# Side-chain substitutions in a minibinder against CysO-cysteine peptidase

Target, CysO-cysteine peptidase from Actinomycetes: MLTITAALRDRIVAHARADHPDEACGVVAGPEGSDRPERFIPMLNAARSPTFYEFDSADLFKLYREMDDRDEEPVIVYHSHTATEAYPSRTDVSYASEPNAHYVLVSTREEDTYEFRSFRIVDGVITEEEVRVVDAY

Starting binder, 78 residues: NREARIEAAVRSYRRGLRLARDWLRRALPPLPAARPAGGEGGPEEVAARRAKYRRMLARFMKFLSKQFELRLERERQQ

The two are predicted to dock like this:
Amino acid sequence: MLTITAALRDRIVAHARADHPDEACGVVAGPEGSDRPERFIPMLNAARSPTFYEFDSADLFKLYREMDDRDEEPVIVYHSHTATEAYPSRTDVSYASEPNAHYVLVSTREEDTYEFRSFRIVDGVITEEEVRVVDAY
Amino acid sequence: NREARIEAAVRSYRRGLRLARDWLRRALPPLPAARPAGGEGGPEEVAARRAKYRRMLARFMKFLSKQFELRLERERQQ
């Protein structure tokens, strides 16, 4: 189960909307072992593509260095789909490198609504999980 | 074109590798020839800091490598 504040959920969705029709991507960091998403880290999609996302290598390095300096880890790894449902593609599964993170997808395929779904991706196996939205932790 | 995009991807990947290498060299203290035992900066503390940095670098390298492999696969299918 993913527990997330409404404020963080809304920031992820806003980033996905702002980048549409390109895929948005980023991370929400939290204290090591907490499973608590706390620090919103929107990132540039270096691919600038409606069907693919990629992190600039220096941005990716900075992400991991800053999390390490703060005793954090990735709690959420998110990206958006602009023309398809919020479900991991085969490529998304191959991409997954953080088995303890929540993989969040937002679909912006519809203008007036969105899909927001969360998954675990462990050894190539996708498990969808419930999303519980709270006001505060 | 495809060749130019592949060359750019290789340059980006190599830049990531250099950043990781340079950071490790700067963040980990050199092994002292003689240092008082006990207190911060002792062998156990240095070993723990090195282990922590190595775990961070491994996670970064895994992410970077998977991204690079997928980018090459995408270019091959163009």
């Amino acid at each position: 189960m993913l527990t997330i504040t409404a404020a963080l959920r809304d920031r992820i969705v806003a980033h996905a909307r702002a980048d549409h029709p390109d895929e948005a991507c980023g991370v929400v960091a939290g204290p090591e072992g907490s499973d608590r998403p706390e620090r919103f880290i929107p990132m540039l999609n270096a691919a600038r593509s409606p069907t693919f996302y990629e992190f600039d290598s220096a941005d990716l390095f900075k992400l991991y260095r800053e999390m390490d300096d703060r005793d954090e880890e990735p709690v959420i790894v998110y990206h958006s789909h602009t023309a398809t449902e919020a479900y991991p593609s085969r490529t998304d599964v191959s991409y997954a490198s953080e088995p303890n993170a929540h993989y969040v997808l937002v679909s912006t395929r519809e203008e007036d609504t969105y899909e927001f779904r969360s998954f675990r991706i462990v050894d190539g196996v996708i498990t969808e999980e419930e999303v519980r939205v709270v006001d505060a932790y | 074109n495809r060749e130019a995009r592949i060359e750019a991807a290789v340059r980006s990947y190599r830049r990531g590798l250099r950043l990781a290498r340079d950071w490790l060299r700067r963040a980990l203290p050199p092994l002292p020839a003689a240092r008082p035992a006990g207190g911060e900066g002792g062998p156990e503390e240095v070993a723990a800091r090195r282990a922590k940095y190595r775990r961070m670098l491994a996670r970064f390298m895994k992410f970077l490598s998977k991204q690079f492999e997928l980018r090459l696969e995408r270019e091959r299918q163009q």

The site centred on a target helix bearing Ser57, Ala58, Leu60, Phe61, Tyr64, Arg65 and Asp68. It was flanked by a loop carrying Phe52, Glu54 and Phe55, and by the stretch from Thr91 to Glu98. The binder's second helix ran across all three, while its first met the central helix.

All structures and outcomes described here were computed, and none was measured experimentally. Each mutant was made from the running best, initially the starting binder, and compared with it.

## The Tyr95 region and the Phe52 loop

The first mutant combined F63W and Q67H. Binder Phe63 had rested against target Phe55, Leu60, Tyr64 and Tyr95, while Gln67 hydrogen-bonded to Tyr95 and the Phe55 backbone. In this variant, interaction with the target was predicted to be disfavoured, and it was set aside. Trp63 reached target Val77 and Glu98 but left Tyr95, and His67 contacted only Tyr95. Losing the bond to Phe55 may have contributed, as may the bulkier indole.

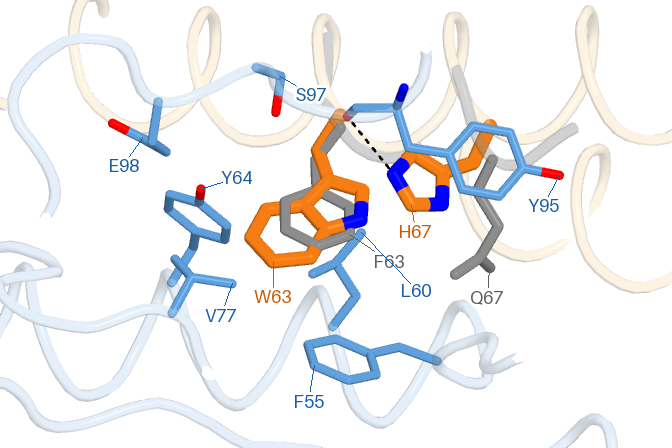
F63W and Q67H near target Phe55, Leu60, Tyr64 and Tyr95, with old side chains in gray, new ones in orange and target residues in blue. These views use one predicted model apiece and draw its polar contacts as dashes; the text follows the consensus of the predictions, so the two can differ.

Y13M and K66F came next. Binder Tyr13 had grazed target Ser57, and Lys66 had lain along Ala96 and Ser97, bonding to the Ser94 backbone. Once both were made, the modelled interaction was undermined, and neither was kept. Met13 had no stable contact, while Phe66 traded the hydrogen bond for contact with target Tyr95. Either change could have been responsible.

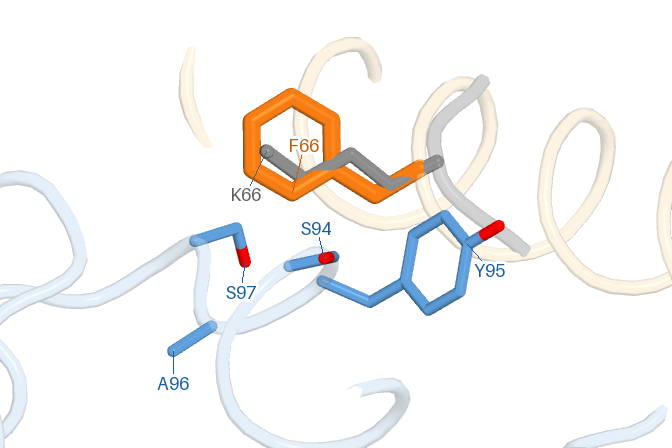
K66F beside target Ser94, Tyr95, Ala96 and Ser97.

G42A altered a binder loop residue with no lasting target contact, and R74F replaced an arginine lying against target Phe52. Judged against the running best, the pair conferred improved predicted binding and was carried forward. Phe74 stayed on Phe52, now joined by binder Leu70 and Arg71, while Ala42 remained off the interface. A nonpolar cluster around the target ring was the likely gain, although an effect of the loop substitution was not excluded.

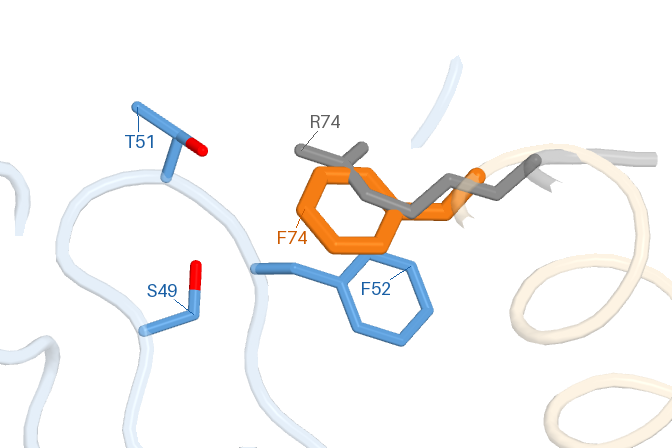
R74F with target Ser49, Thr51 and Phe52.

## The central helix and its flanks

S12V was paired with K62E. Binder Ser12 had hydrogen-bonded to target Ser57 through both backbone and side chain, and Lys62 had touched Ser97. The computed interaction was essentially undisturbed by these substitutions, so the running best stood. Val12 kept the backbone bond and lay against Ser57, and Glu62 still met Ser97. Neither the hydroxyl nor the positive charge appeared essential.

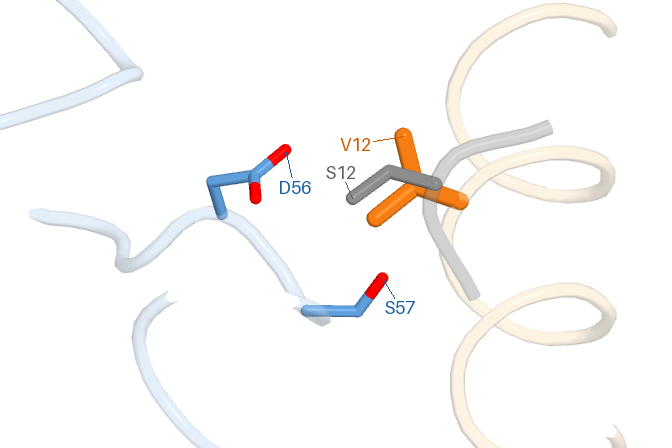
S12V next to target Asp56 and Ser57.

Q67T and F74K replaced the binder glutamine bonded to target Phe55 and Tyr95 and the ring resting on Phe52. In a word, the prediction was worse, and the pair was dropped. Thr67 made neither hydrogen bond, presumably being too short. Lys74 still touched target Phe52, but binder Leu70 lost both Phe52 and Thr91, suggesting a looser cluster.

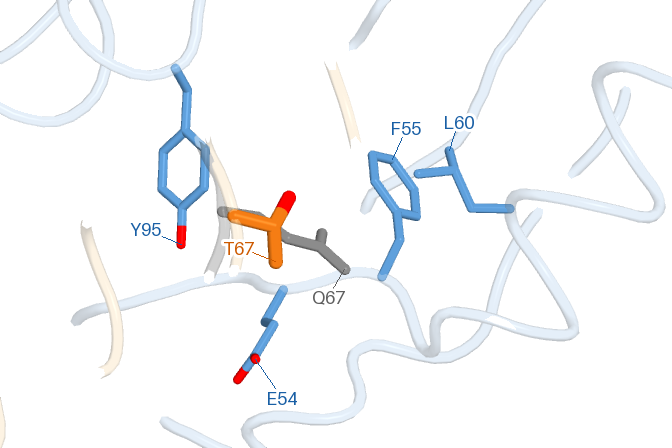
Q67T among target Glu54, Phe55, Leu60 and Tyr95.

L19I and L57E changed two binder leucines: Leu19 had contacted target Ala58 and Phe61, and Leu57 had only brushed Phe61. Next to the running best, this mutant was predicted to bind about equally well and was not adopted. Ile19 kept both partners, as might be expected of a similarly sized aliphatic residue. Glu57 made no persistent contact, while binder Ala20 and Met56 now met Phe61.

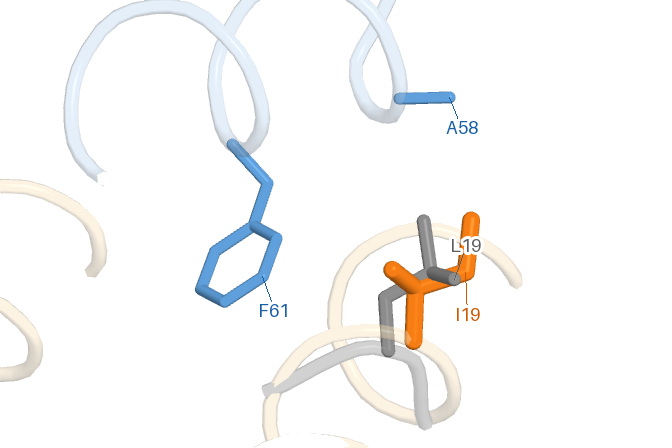
L19I against target Ala58 and Phe61.

R59K and F63M both involved target Tyr64. Binder Arg59 had lain against it while forming a salt bridge with Glu98, and Phe63 had sat between it and Phe55, Leu60 and Tyr95. In this variant, interaction was predicted to be largely unaffected, and the running best was retained. Lys59 lost the salt bridge, and Met63 kept its hydrophobic partners except Tyr64. The bridge thus seemed dispensable, and a flexible nonpolar chain an adequate substitute for the ring.

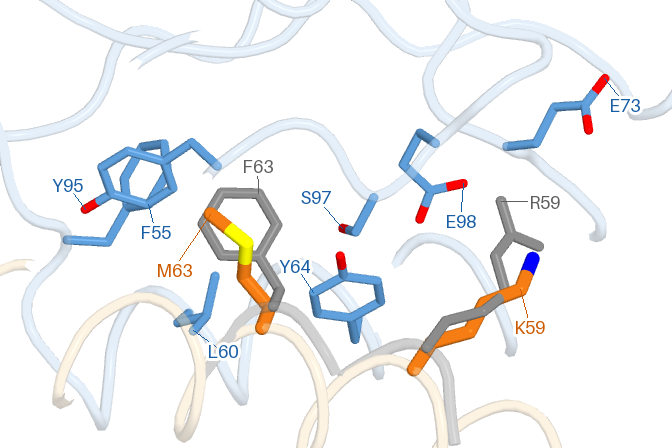
F63M and R59K with target Phe55, Leu60, Tyr64, Tyr95 and Glu98.

## Around Ser57 and Ser97

G16D added a side chain where binder Gly16 had just reached target Ser57, and K62H replaced the lysine touching Ser97. With both in place, the predicted interaction was severely undermined, and they were discarded. His62 still met Ser97. Asp16 hydrogen-bonded to Ser57, but binder Ser12 lost its bonds to that residue and Leu19 left target Ala58. A side chain at position 16 probably displaced the first helix.

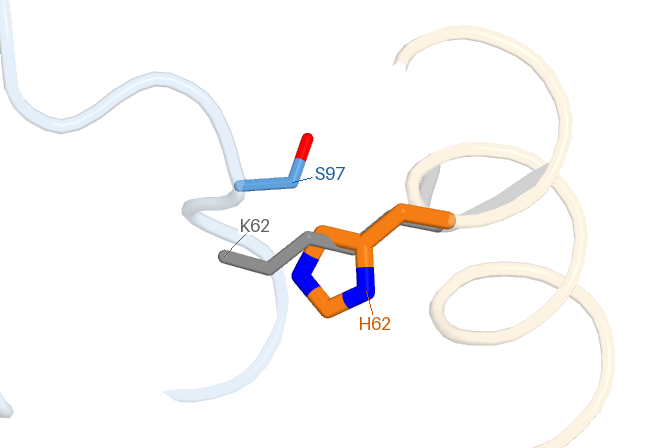
K62H beside target Ser97.

A20K and K66T followed. Binder Ala20 had made marginal contact with target Phe61, and Lys66, in the running best, had bonded to the Ser94 and Ala96 backbones. By comparison, the pair conferred diminished computed binding and was not kept. Lys20 remained marginal, and Thr66 touched only target Tyr95. Threonine's modest helix propensity may have mattered, but the contacts did not single out a cause.

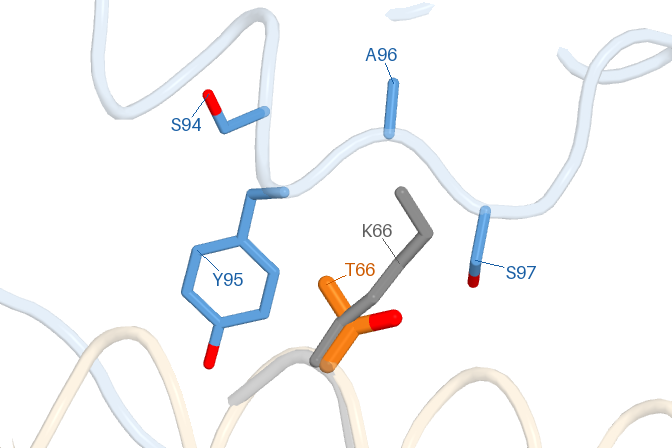
K66T near target Ser94, Tyr95, Ala96 and Ser97.

R59N and Q67N shortened binder Arg59, which had met target Tyr64 and Glu98, and Gln67, which had met Glu54, Phe55 and Tyr95. As a result, the modelled interaction was greatly weakened, and the running best stood. Asn59 lost the salt bridge, while Asn67 kept its hydrogen bonds but left target Glu54. Since Lys59 had been tolerated without the bridge, shorter reach, lost charge or asparagine's poor fit to helices were likelier explanations.

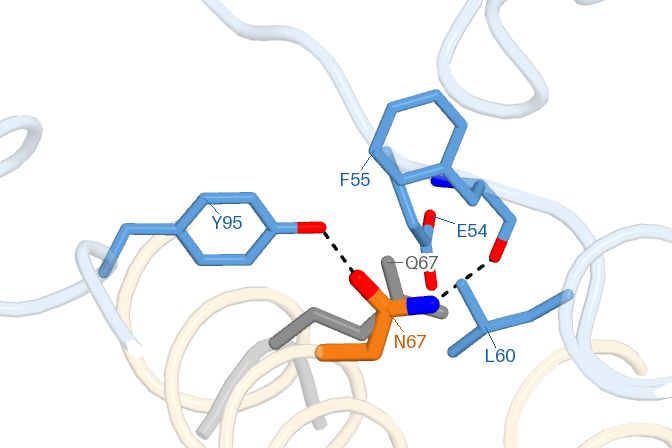
Q67N with target Glu54, Phe55, Leu60 and Tyr95.

## The aromatic patches at Phe52 and Phe61

K62F and F74M replaced the binder residues touching target Ser97 and Phe52, respectively. The predicted outcome was, in short, worse, and neither was retained. Both new side chains kept those partners, but binder Lys66 no longer lay snugly against target Ala96 and Ser97. Phe62 may have disturbed its neighbour, or methionine may have matched Phe52 less well than a ring.

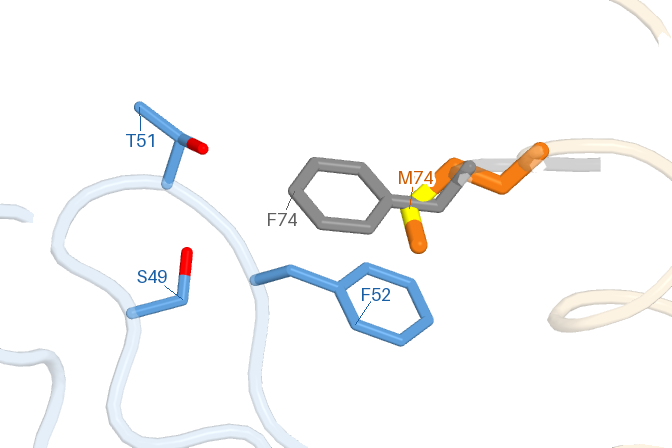
F74M with target Ser49, Thr51 and Phe52.

R59Q and F60M changed adjacent binder residues. Arg59 had paired with target Glu98, and Phe60 had covered Leu60, Phe61 and Tyr64. Next to the running best, the mutant was predicted to bind far worse and was set aside. Gln59 bonded to the target Ser97 backbone, but Met60 lost Leu60, and binder Lys52 lost its hold on Asp68. Poorer filling of the hydrophobic centre and the missing charge could both have contributed.

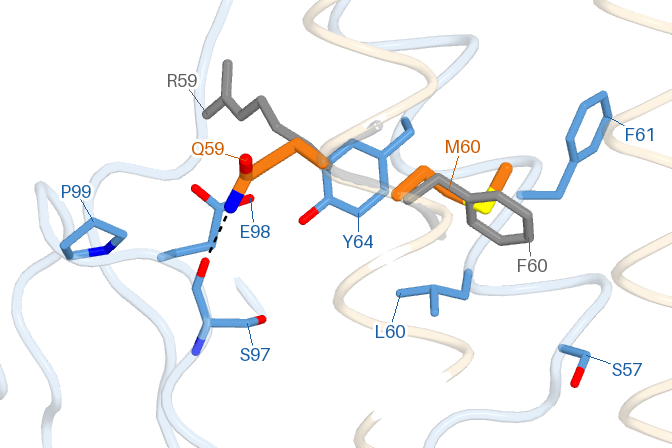
R59Q and F60M among target Leu60, Phe61, Tyr64, Ser97 and Glu98.

F60K and R71K placed lysines at the central binder Phe60 and at Arg71, which had touched target Phe52 and formed a salt bridge with Glu54. In this variant, interaction was predicted to be strongly disfavoured, and it was discarded. The complex could not be modelled with confidence, so new contacts could not be assigned. Placing a charge against target Leu60, Phe61 and Tyr64 seemed more damaging than the conservative R71K.

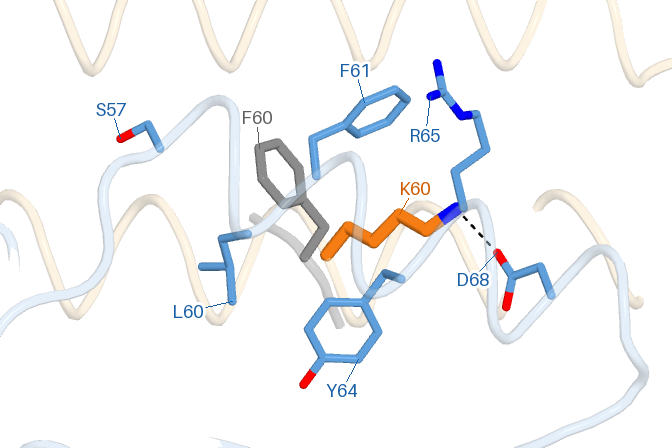
F60K with target Leu60, Phe61 and Tyr64.

## The edges of the site

L24R was combined with K66I. Binder Leu24 had no regular target partner, whereas Lys66 had bonded to the Ser94 and Ala96 backbones. After both substitutions, the predicted interaction stayed near that of the running best, which was retained. Arg24 remained off the interface, and Ile66 lay against target Tyr95 and Ser97. Nonpolar contact apparently compensated for the lost hydrogen bonds.

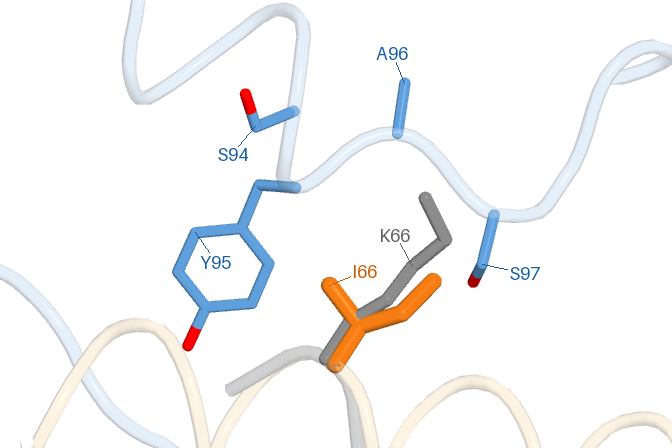
K66I beside target Ser94, Tyr95, Ala96 and Ser97.

Y13L and G16P changed two binder residues that had skimmed target Ser57. Judged against the running best, they conferred sharply diminished predicted binding and were dropped. Leu13 made no stable contact. Pro16 pressed on Ser57 and, as with Asp16, binder Ser12 lost its hydrogen bonds and Leu19 left target Ala58. This again suggested crowding, perhaps compounded by proline distorting the helix.

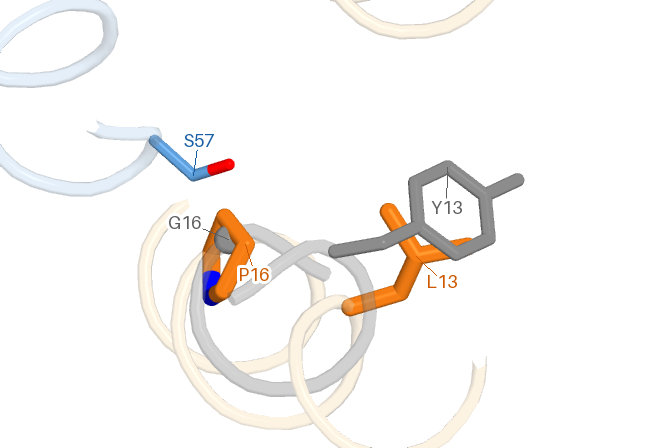
G16P and Y13L near target Ser57.

L19W enlarged the binder residue on target Ala58 and Phe61, while K52R replaced the lysine salt-bridged to Asp68 and Asp71. Owing to this pair, the computed interaction was undermined, and it was not carried forward. Arg52 preserved both bridges, whereas Trp19 touched only Phe61. The indole may have been too large for a space that suited leucine and isoleucine.

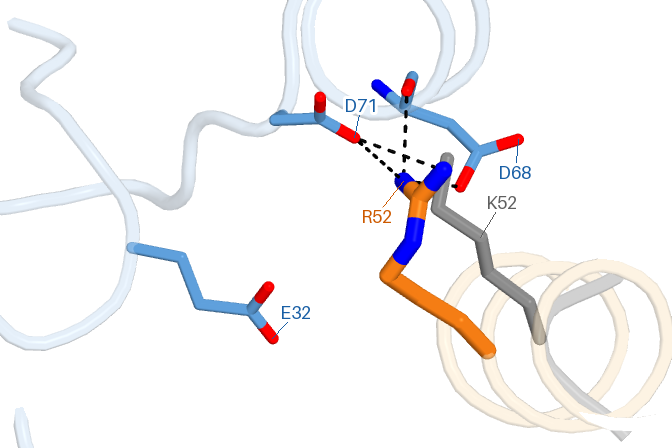
K52R with target Glu32, Asp68 and Asp71.

L64M and K66R replaced binder Leu64, which had touched target Ser57 and Leu60, and Lys66, bonded to the Ser94 and Ala96 backbones. The prediction was best summed up as neutral, and the running best stood. Met64 kept only Ser57, and Arg66 kept the Ala96 bond and contact with Ser97. Both substitutions preserved chemical character, which probably limited their effect.

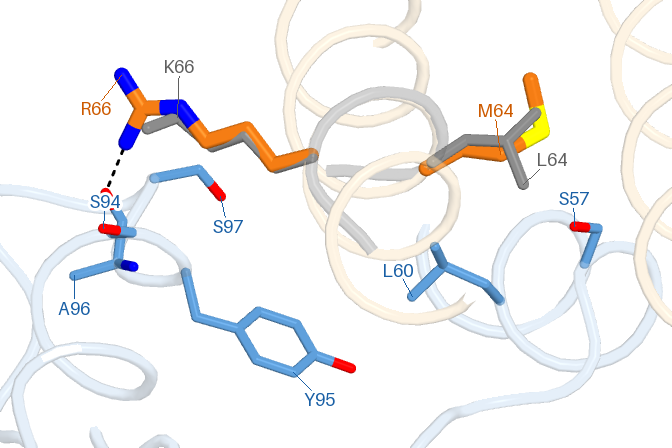
K66R and L64M with target Ser57, Leu60, Ser94, Ala96 and Ser97.

W23F was paired with K66I. Binder Trp23 had rested on target Phe61 and Arg65, and Lys66 along Ala96 and Ser97. Next to the running best, this mutant was predicted to bind better, and both substitutions were kept. Phe23 retained its partners, Ile66 contacted target Tyr95, and binder Met56 gained Arg65. Because K66I had been neutral alongside L24R, the smaller ring plausibly supplied the gain, although W23F was never examined alone.

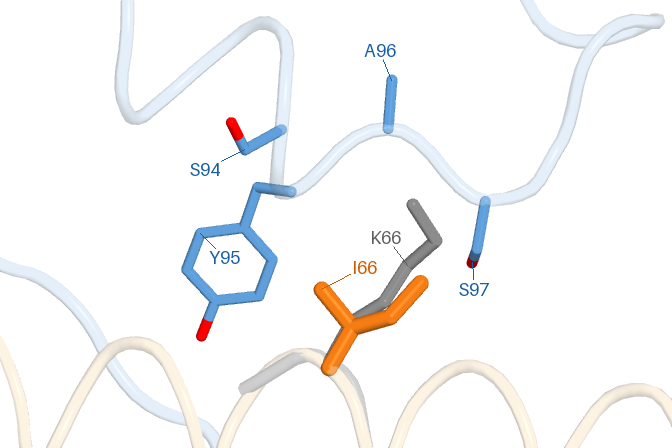
K66I near target Ser94, Tyr95, Ala96 and Ser97.

## The resulting interface

The best design overall carried W23F, G42A, K66I and R74F. It was predicted to bind better than the starting binder, with a confidently modelled interface.

Final binder: NREARIEAAVRSYRRGLRLARDFLRRALPPLPAARPAGGEGAPEEVAARRAKYRRMLARFMKFLSIQFELRLEFERQQ

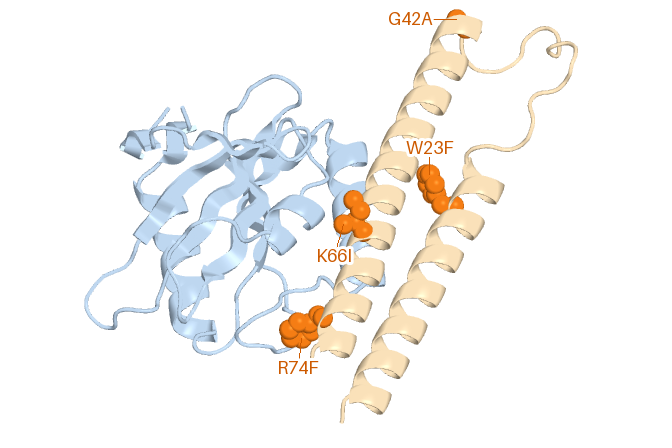
The final complex, with the target in pale blue, the binder in pale orange and side chains that differ from the start as orange spheres.

The predictions favoured a hydrophobic centre over target Phe55, Leu60, Phe61 and Tyr64, supplied by binder Phe60 and by phenylalanine or methionine at 63. Along target Phe61, they favoured leucine or isoleucine at binder position 19 and phenylalanine at 23. Target Phe52 was best matched by binder Phe74, supported by Leu70 and Arg71.

Around this centre, the models favoured binder Gln67 for hydrogen bonds to target Phe55 and Tyr95, a long basic side chain at 59, and Gly16 for close approach to target Ser57. Binder Lys52 and Arg71 supplied salt bridges to target Asp68, Asp71 and Glu54. Binder position 66 accepted lysine, arginine or isoleucine.

Because substitutions came in pairs, individual effects remained inferences. With that caveat, the predictions argued against aspartate or proline at binder position 16, lysine or methionine at 60, tryptophan at 19 or 63, neutral amides at 59, and replacing Gln67 or Phe74.